Scientist: A tyrosine stands out on a helix of the target, a nucleotidyltransferase domain-containing protein from Deinococci. We have a 91-residue minibinder against it.

Target: MFNLERASEQAREHRVKRLELFGSAARGTPNPGDYDFLVEFEPLPPLEHGRMYLGLLDALEKLCDAKVDLLERTAIQNPYFLSAIEADRKVLYAA

Starting binder: GRSEFRELFAEFVEAMENADDDDLEDALELARRAIRELEKEADEIEEEEPEGEEAEERRERRRYRIWIMIQILKYMLEAFEEKMKERKEEA

Modelled complex:
């Protein structure tokens, strides 16, 4: 089962400002095939940003023992997609 | 697959941090190859025929993830190309 405390620790270790869960895992579906996260990082130089993104992705896949879709909030431009996931979003970490 | 792209990306980041001048052009080639491989994965996702609203949402989420990885690589590639220009101008 998903561990909120460990997810928050990974967020802190990877320079995350906010981390949210959404999709079927956030709705409580047992053994979801994928986990969906929405992330916002602190302002970071490009190389550090890439390292933090990949490091966080690897850490979350290990924690969930599943495939992870890690999306950055600032990169999502489709307002209908954001509206569609609004009801599901759960905050896991906020700095 | 996916893990191969992540390994290529990590190798590129490590090469950039170590600033090995002899490997700079090879690092650019690695980044361009990684981008092409991610674009192929995006094309494969577009050809999927998901059944139902949840499957379509899941496909859209994976498309955004790949798009984000491509943008990060392109930004790093641009920064790397600027370093290459600086080094050539000092000669």
């Amino acid at each position: 089962m998903f561990n909120l405390e460990r997810a928050s620790e990974q967020a802190r270790e990877h320079r995350v400002k906010r981390l949210e869960l959404f999709g079927s895992a956030a709705r409580g579906t047992p053994n979801p095939g994928d986990y969906d996260f929405l992330v916002e990082f602190e302002p970071l130089p490009p190389l550090e940003h890439g390292r933090m993104y990949l490091g966080l992705l690897d850490a979350l896949e290990k924690l969930c023992d599943a495939k992870v879709d890690l999306l950055e909030r600032t990169a999502i431009q489709n307002p209908y997609f954001l509206s569609a996931i609004e009801a599901d979003r759960k905050v896991l970490y906020a700095a | 697959g996916r893990s191969e792209f992540r390994e290529l990306f990590a190798e590129f980041v490590e090469a950039m941090e170590n600033a090995d001048d002899d490997d700079l052009e090879d690092a650019l080639e690695l980044a361009r190859r990684a981008i092409r491989e991610l674009e192929k994965e995006a094309d494969e996702i577009e050809e999927e025929e998901p059944e139902g609203e949840e499957a379509e949402e899941r496909r859209e989420r994976r498309r955004y993830r790949i798009w984000i990885m491509i943008q990060i690589l392109k930004y790093m590639l641009e920064a790397f190309e600027e370093k290459m220009k600086e080094r050539k101008e000092e000669a």

Colleague: That is the target's Tyr53, and binder helices 1 and 3 lie across the surface around it. All structures and changes in binding here are computed, not measured.

Scientist: Each mutant is compared with the parent, the best design so far. What about R62F with I72V?

Colleague: Binder Arg62 has no steady contact, while Ile72 rests on target Gly50 and Tyr53. Computed binding goes down, so the parent stays. The mutant cannot be placed reliably, which leaves the cause open.

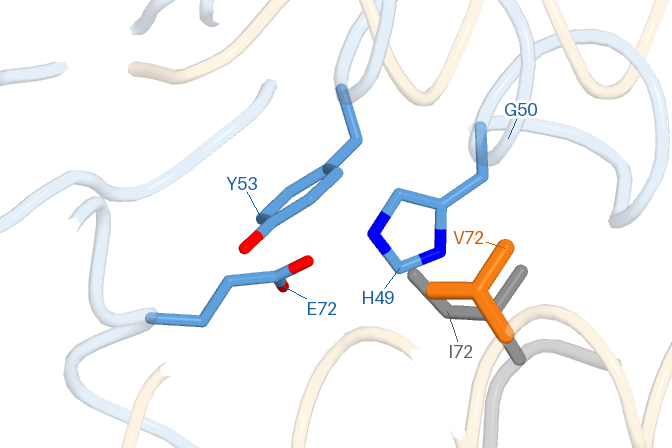
I72V overlaid on the parent's pose near target Gly50 and Tyr53, with the old side chain gray, the new one orange and target residues blue. Only one of the repeated predictions is pictured each time, with dashes for its possible hydrogen bonds; some don't hold up in repeat predictions, and the text doesn't count them.

Scientist: And V13I with I68Y?

Colleague: Binder Val13 touches target Arg51, and Ile68 sits among target Tyr53, Leu71 and Glu72. Computed binding falls and both edits are dropped. The pose is again uncertain, though a tyrosine may be too bulky for that enclosed spot.

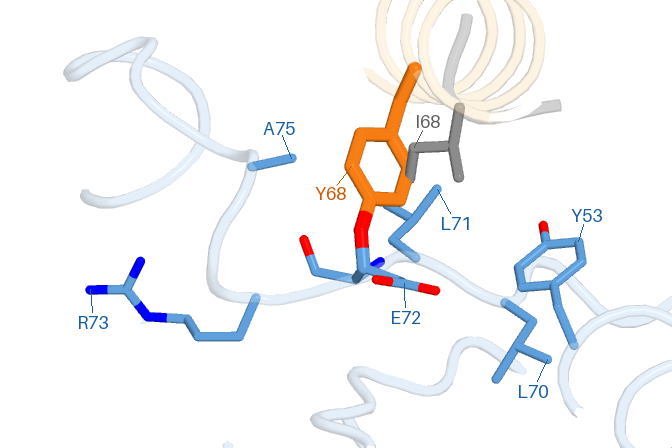
I68Y beside target Tyr53, Leu71 and Glu72.

Scientist: What do D23N and Y75F do?

Colleague: Binder Asp23 is off the interface, and Tyr75 lies against target Pro46. Computed binding goes up, making this the parent. Phe75 keeps the proline contact, and binder Ala79 joins it. A ring without a hydroxyl may suit this nonpolar patch, but Asn23 could contribute indirectly.

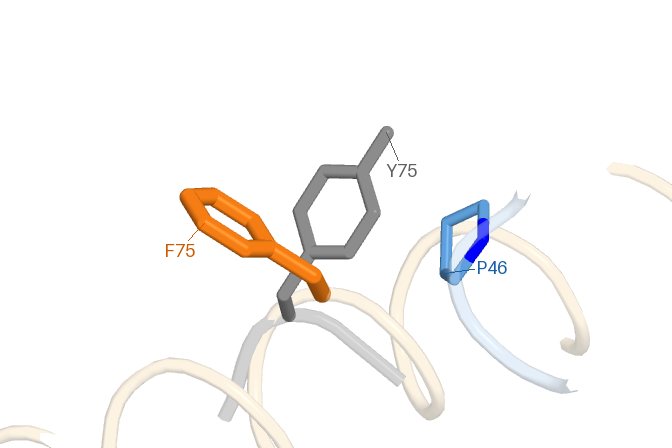
Y75F beside target Pro46.

Scientist: How about E17L with R61Q?

Colleague: Binder Glu17 forms a salt bridge with target Arg51. Arg61 pairs with target Asp36 and Asp69 and leans on Phe22 and Phe81. Computed binding goes down sharply, so neither edit is kept. No dependable pose emerges. Losing salt bridges at both places could explain it, but their shares are unknown.

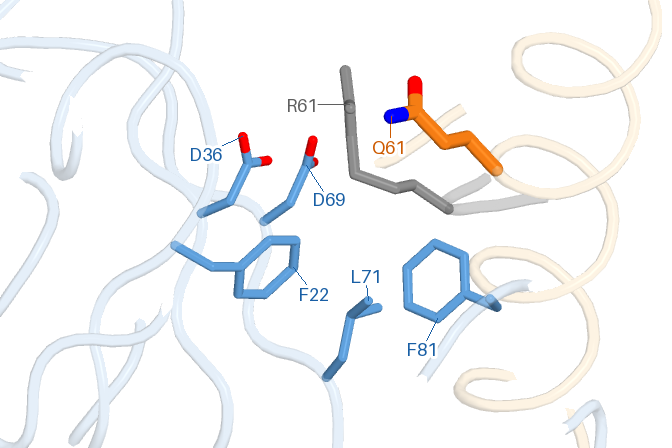
R61Q near target Phe22, Asp36, Asp69 and Phe81.

Scientist: R65K with I68T?

Colleague: Binder Arg65 pairs with target Asp69, and Ile68 touches target Tyr53, Leu71, Glu72 and Ala75. Computed binding rises, and both edits are carried forward. Lys65 keeps the salt bridge and hydrogen-bonds to the backbone of target Val68. Thr68 retains most of the packing and bonds to the backbone of target Glu72, while binder Gln71 gains bonds to target Glu72 and Thr74. Satisfying exposed backbone groups probably helps.

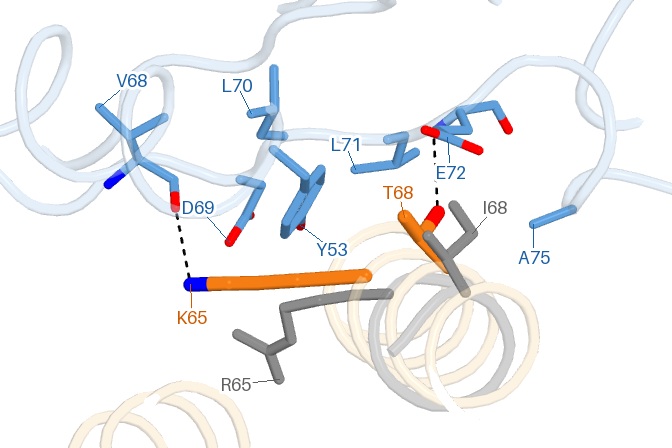
I68T and R65K near target Tyr53, Val68, Asp69 and Glu72.

Scientist: What happens with M16S, Y64R, I72N and F75L together?

Colleague: Binder Met16 grazes target Leu47, and Tyr64 covers target Leu71, Ala75, Ile76, Asn78 and Phe81. Ile72 meets target Tyr53 and Glu72, and Phe75 meets Pro46. There is a large drop in computed binding, and the parent stands. The binder shifts: Ser16 and Leu75 lose contact, Arg64 only brushes target Leu71, and Asn72 bonds to target His49. Too much nonpolar packing seems to go at once.

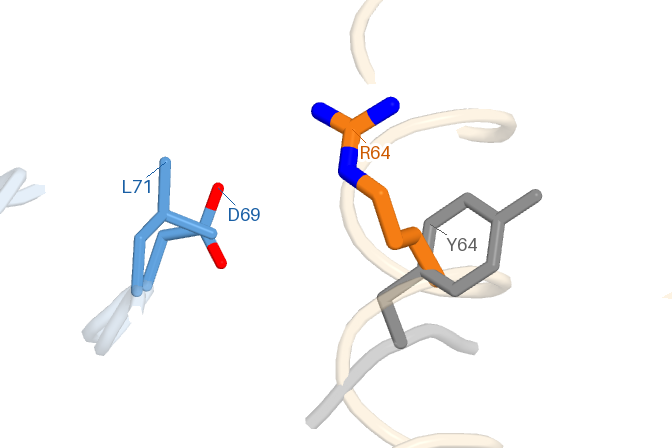
Y64R near target Asp69 and Leu71, with the parent overlaid on the mutant's pose.

Scientist: Suppose R61Q comes with A10K.

Colleague: Binder Ala10 touches target Leu54, and Arg61 has its Asp36 salt bridge and its contacts with the target's phenylalanines. Computed binding holds about level, so the parent remains. Lys10 makes no steady contact. Gln61 keeps the packing and hydrogen-bonds to target Asp36 and Asp69. The charge looks dispensable, which points suspicion at E17L for the earlier drop.

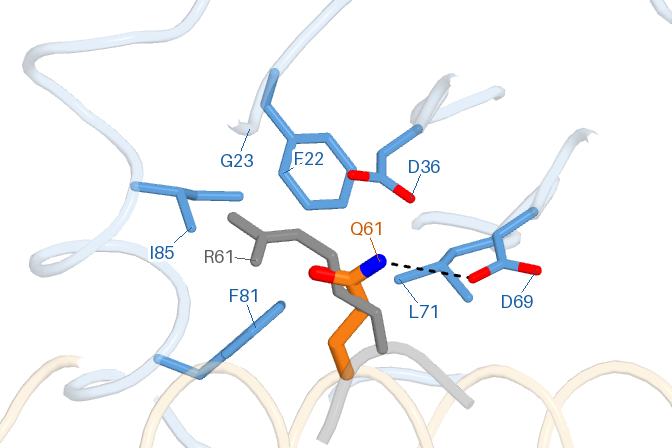
R61Q among target Phe22, Asp36, Asp69 and Phe81.

Scientist: What of E57R with E60I?

Colleague: Binder Glu57 has no stable partner, and Glu60 lies on target Phe81. Down goes computed binding, and the pair is discarded. Ile60 still touches Phe81 and Arg57 finds nothing. Farther along, binder Gln71 loses its hydrogen bonds, but the local contacts don't explain why.

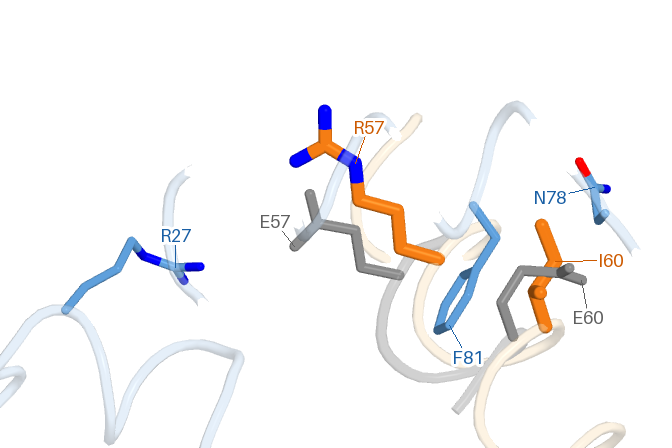
E60I and E57R near target Arg27, Asn78 and Phe81.

Scientist: And F9M, R61Q, Y64A and Q71L?

Colleague: Binder Phe9 contacts target Tyr53 and Leu54, Arg61 pairs with target Asp36, Tyr64 spans the patch from target Leu71 to Phe81, and Gln71 bonds to target Glu72 and Thr74. Computed binding goes up, and all four enter the parent. Met9 keeps Leu54, and Gln61 bonds to target Asp36 and Asp69. Ala64 touches target Leu71 and Ile76, while binder Leu71 rests on target Glu72 and Ala75. Binder Glu60, Lys65 and Glu78 gain contacts too, so removing the bulky tyrosine may let helix 3 settle, though no edit is isolated.

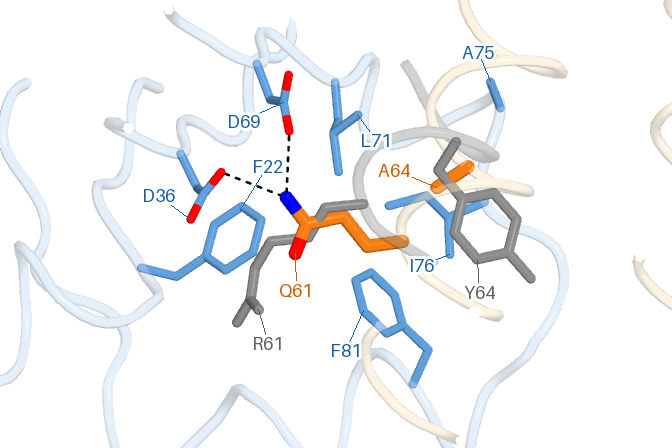
R61Q and Y64A near target Asp36, Asp69, Leu71 and Phe81.

Scientist: How does I72V fare alongside A79K?

Colleague: Binder Ile72 sits on target Tyr53 and Glu72, and Ala79 on target Leu47. Computed binding falls steeply, so the parent is unchanged. Val72 no longer reaches Tyr53, Lys79 touches target Pro46 instead of Leu47, and binder Met76 also loses Leu47. Every mutant replacing Ile72 has fared worse, suggesting its size and nonpolar shape matter, although it never changes alone.

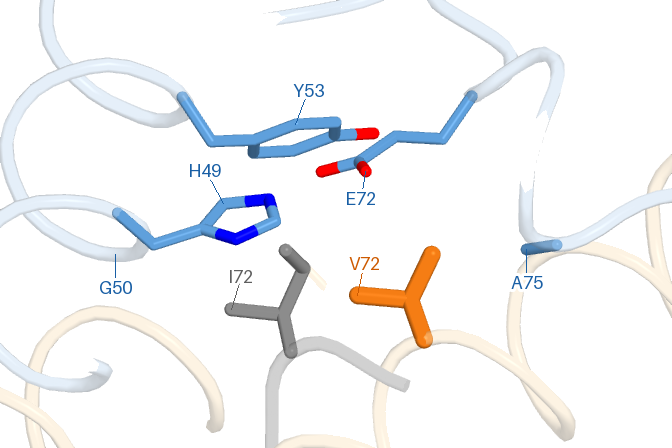
I72V near target Gly50, Tyr53 and Glu72.

Scientist: What about A10K with E57V?

Colleague: Binder Ala10 now just skims target Leu54, and Glu57 touches target Phe81. Computed binding climbs, giving a new parent. Lys10 makes equally little contact, Val57 stays on Phe81, and binder Arg6 regains a salt bridge with target Asp58. Since A10K was in a neutral mutant earlier, valine is the likelier contributor, perhaps suiting an aromatic ring better than a charged group does.

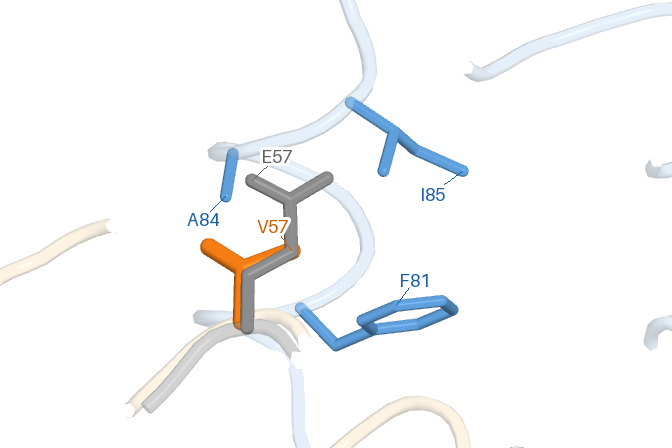
E57V near target Phe81, Ala84 and Ile85.

Scientist: W67L and M76F?

Colleague: Binder Trp67 contacts target Ala75 and Gln77, and Met76 contacts target Leu47. Computed binding is essentially unchanged, and neither is adopted. Phe76 also reaches target Gly50 and Leu54, while Leu67 loses Ala75. Gains and losses may cancel.

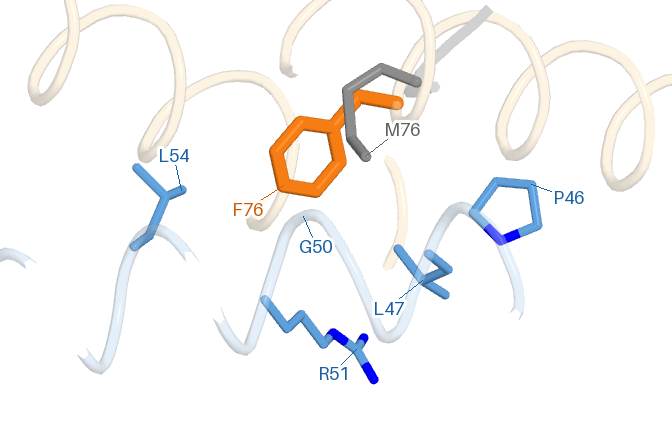
M76F near target Leu47, Gly50 and Leu54.

Scientist: What follows from F12M with K65R?

Colleague: Binder Phe12 has no steady target contact. Lys65 pairs with target Asp69 but sits near the positive target Lys67. Computed binding goes up, so both are kept. Arg65 packs against Asp69 and keeps the bridge without that close like charge. This might help, as might Met12 acting within the binder. Lysine and arginine have each now featured in a gain, so neither is clearly superior.

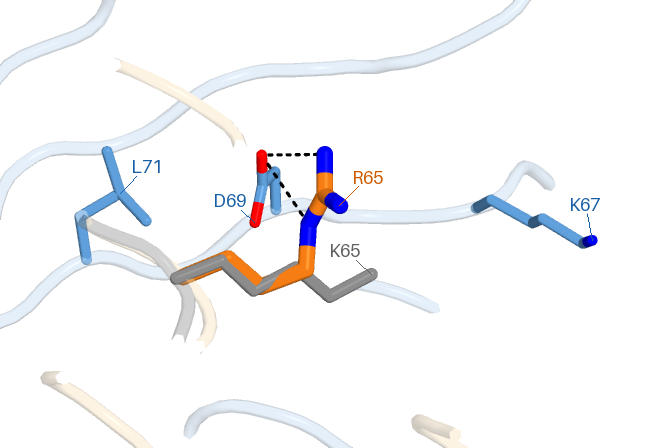
K65R near target Lys67, Asp69 and Leu71.

Scientist: Consider R2N, M9Y, E60D and Q61K.

Colleague: Binder Arg2 bonds to the backbone of target Val68, and Met9 lies on target Gly50 and Leu54. Glu60 bonds to target Asn78, and Gln61 to target Asp36 and Asp69. Computed binding hardly moves, and the parent stays. The replacements largely preserve these contacts, with Lys61 forming salt bridges to target Asp34, Asp36 and Asp69. The cost of stripping water from those charges may offset their attraction.

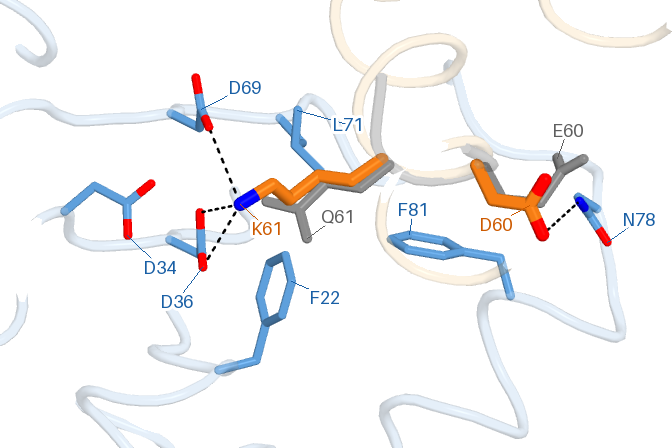
Q61K and E60D near target Asp34, Asp36, Asp69 and Asn78.

Scientist: And R65E with E78Q?

Colleague: Binder Arg65 has its bridge to target Asp69, and Glu78 touches target Pro46. Computed binding stays about the same, so neither is carried forward. Gln78 keeps the proline. Glu65 packs against target Asp69 and Leu71 despite facing a like charge, so that bridge apparently contributes little.

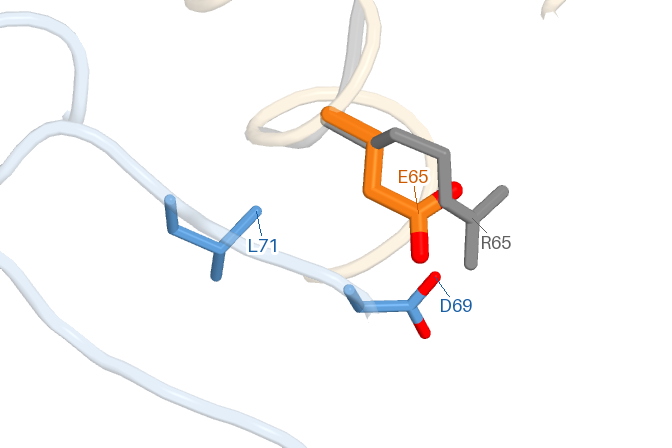
R65E beside target Asp69 and Leu71.

Scientist: What do K10Y and L28A bring?

Colleague: Binder Lys10 only grazes target Leu54 and Asp58, and Leu28 is away from the interface. Computed binding goes up, and this becomes the parent. Tyr10 lays its ring on Leu54 and hydrogen-bonds to Asp58, and binder Met76 gains target Gly50. Tyrosine plausibly suits this mixed nonpolar and acidic edge, though Ala28 could play a part.

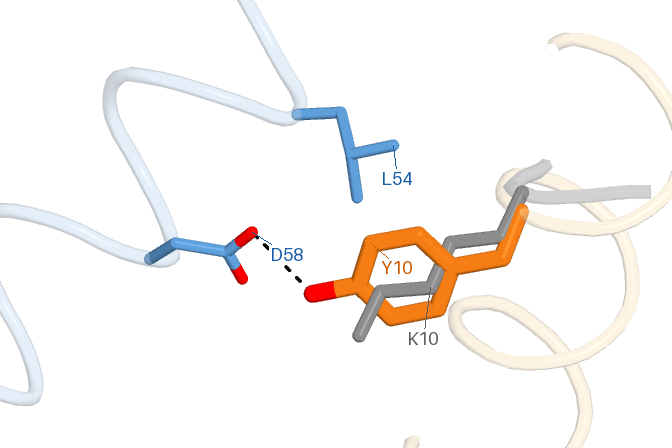
K10Y beside target Leu54 and Asp58.

Scientist: Which design is best overall?

Colleague: That one, with a confidently modelled interface and computed binding far above the start.

Final binder: GRSEFRELMYEMVEAMENADDDNLEDAAELARRAIRELEKEADEIEEEEPEGEEAEVRREQRRARIWTMILILKFMLEAFEEKMKERKEEA

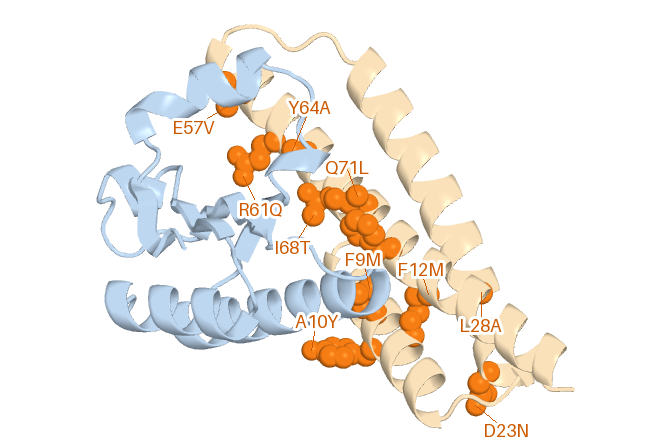
The final complex, with the target pale blue, the binder pale orange and side chains that differ from the start as orange spheres.

Scientist: So what does this target want from a binder?

Colleague: The predictions favor close nonpolar packing with well-placed hydrogen bonds, though the evidence comes from combined edits. At the center, they favor binder Ile72 on target Tyr53 and a small Thr68 that bonds to the target's backbone. Binder Phe75, Met76 and Ala79 cover the target's Pro46 and Leu47, while Ala64 and Val57 suit the target's Leu71 and Phe81. Binder position 61 suits a side chain that packs and donates hydrogen bonds to the target's aspartates, and charge seems optional there and at 65. On helix 1, they favor Tyr10 against target Leu54 and Asp58.

Mutants that shorten Ile72, put tyrosine at 68, place arginine at 57 or 64 or lysine at 79, or replace Glu17 with leucine all have lower computed binding, so those are the edits to be wary of.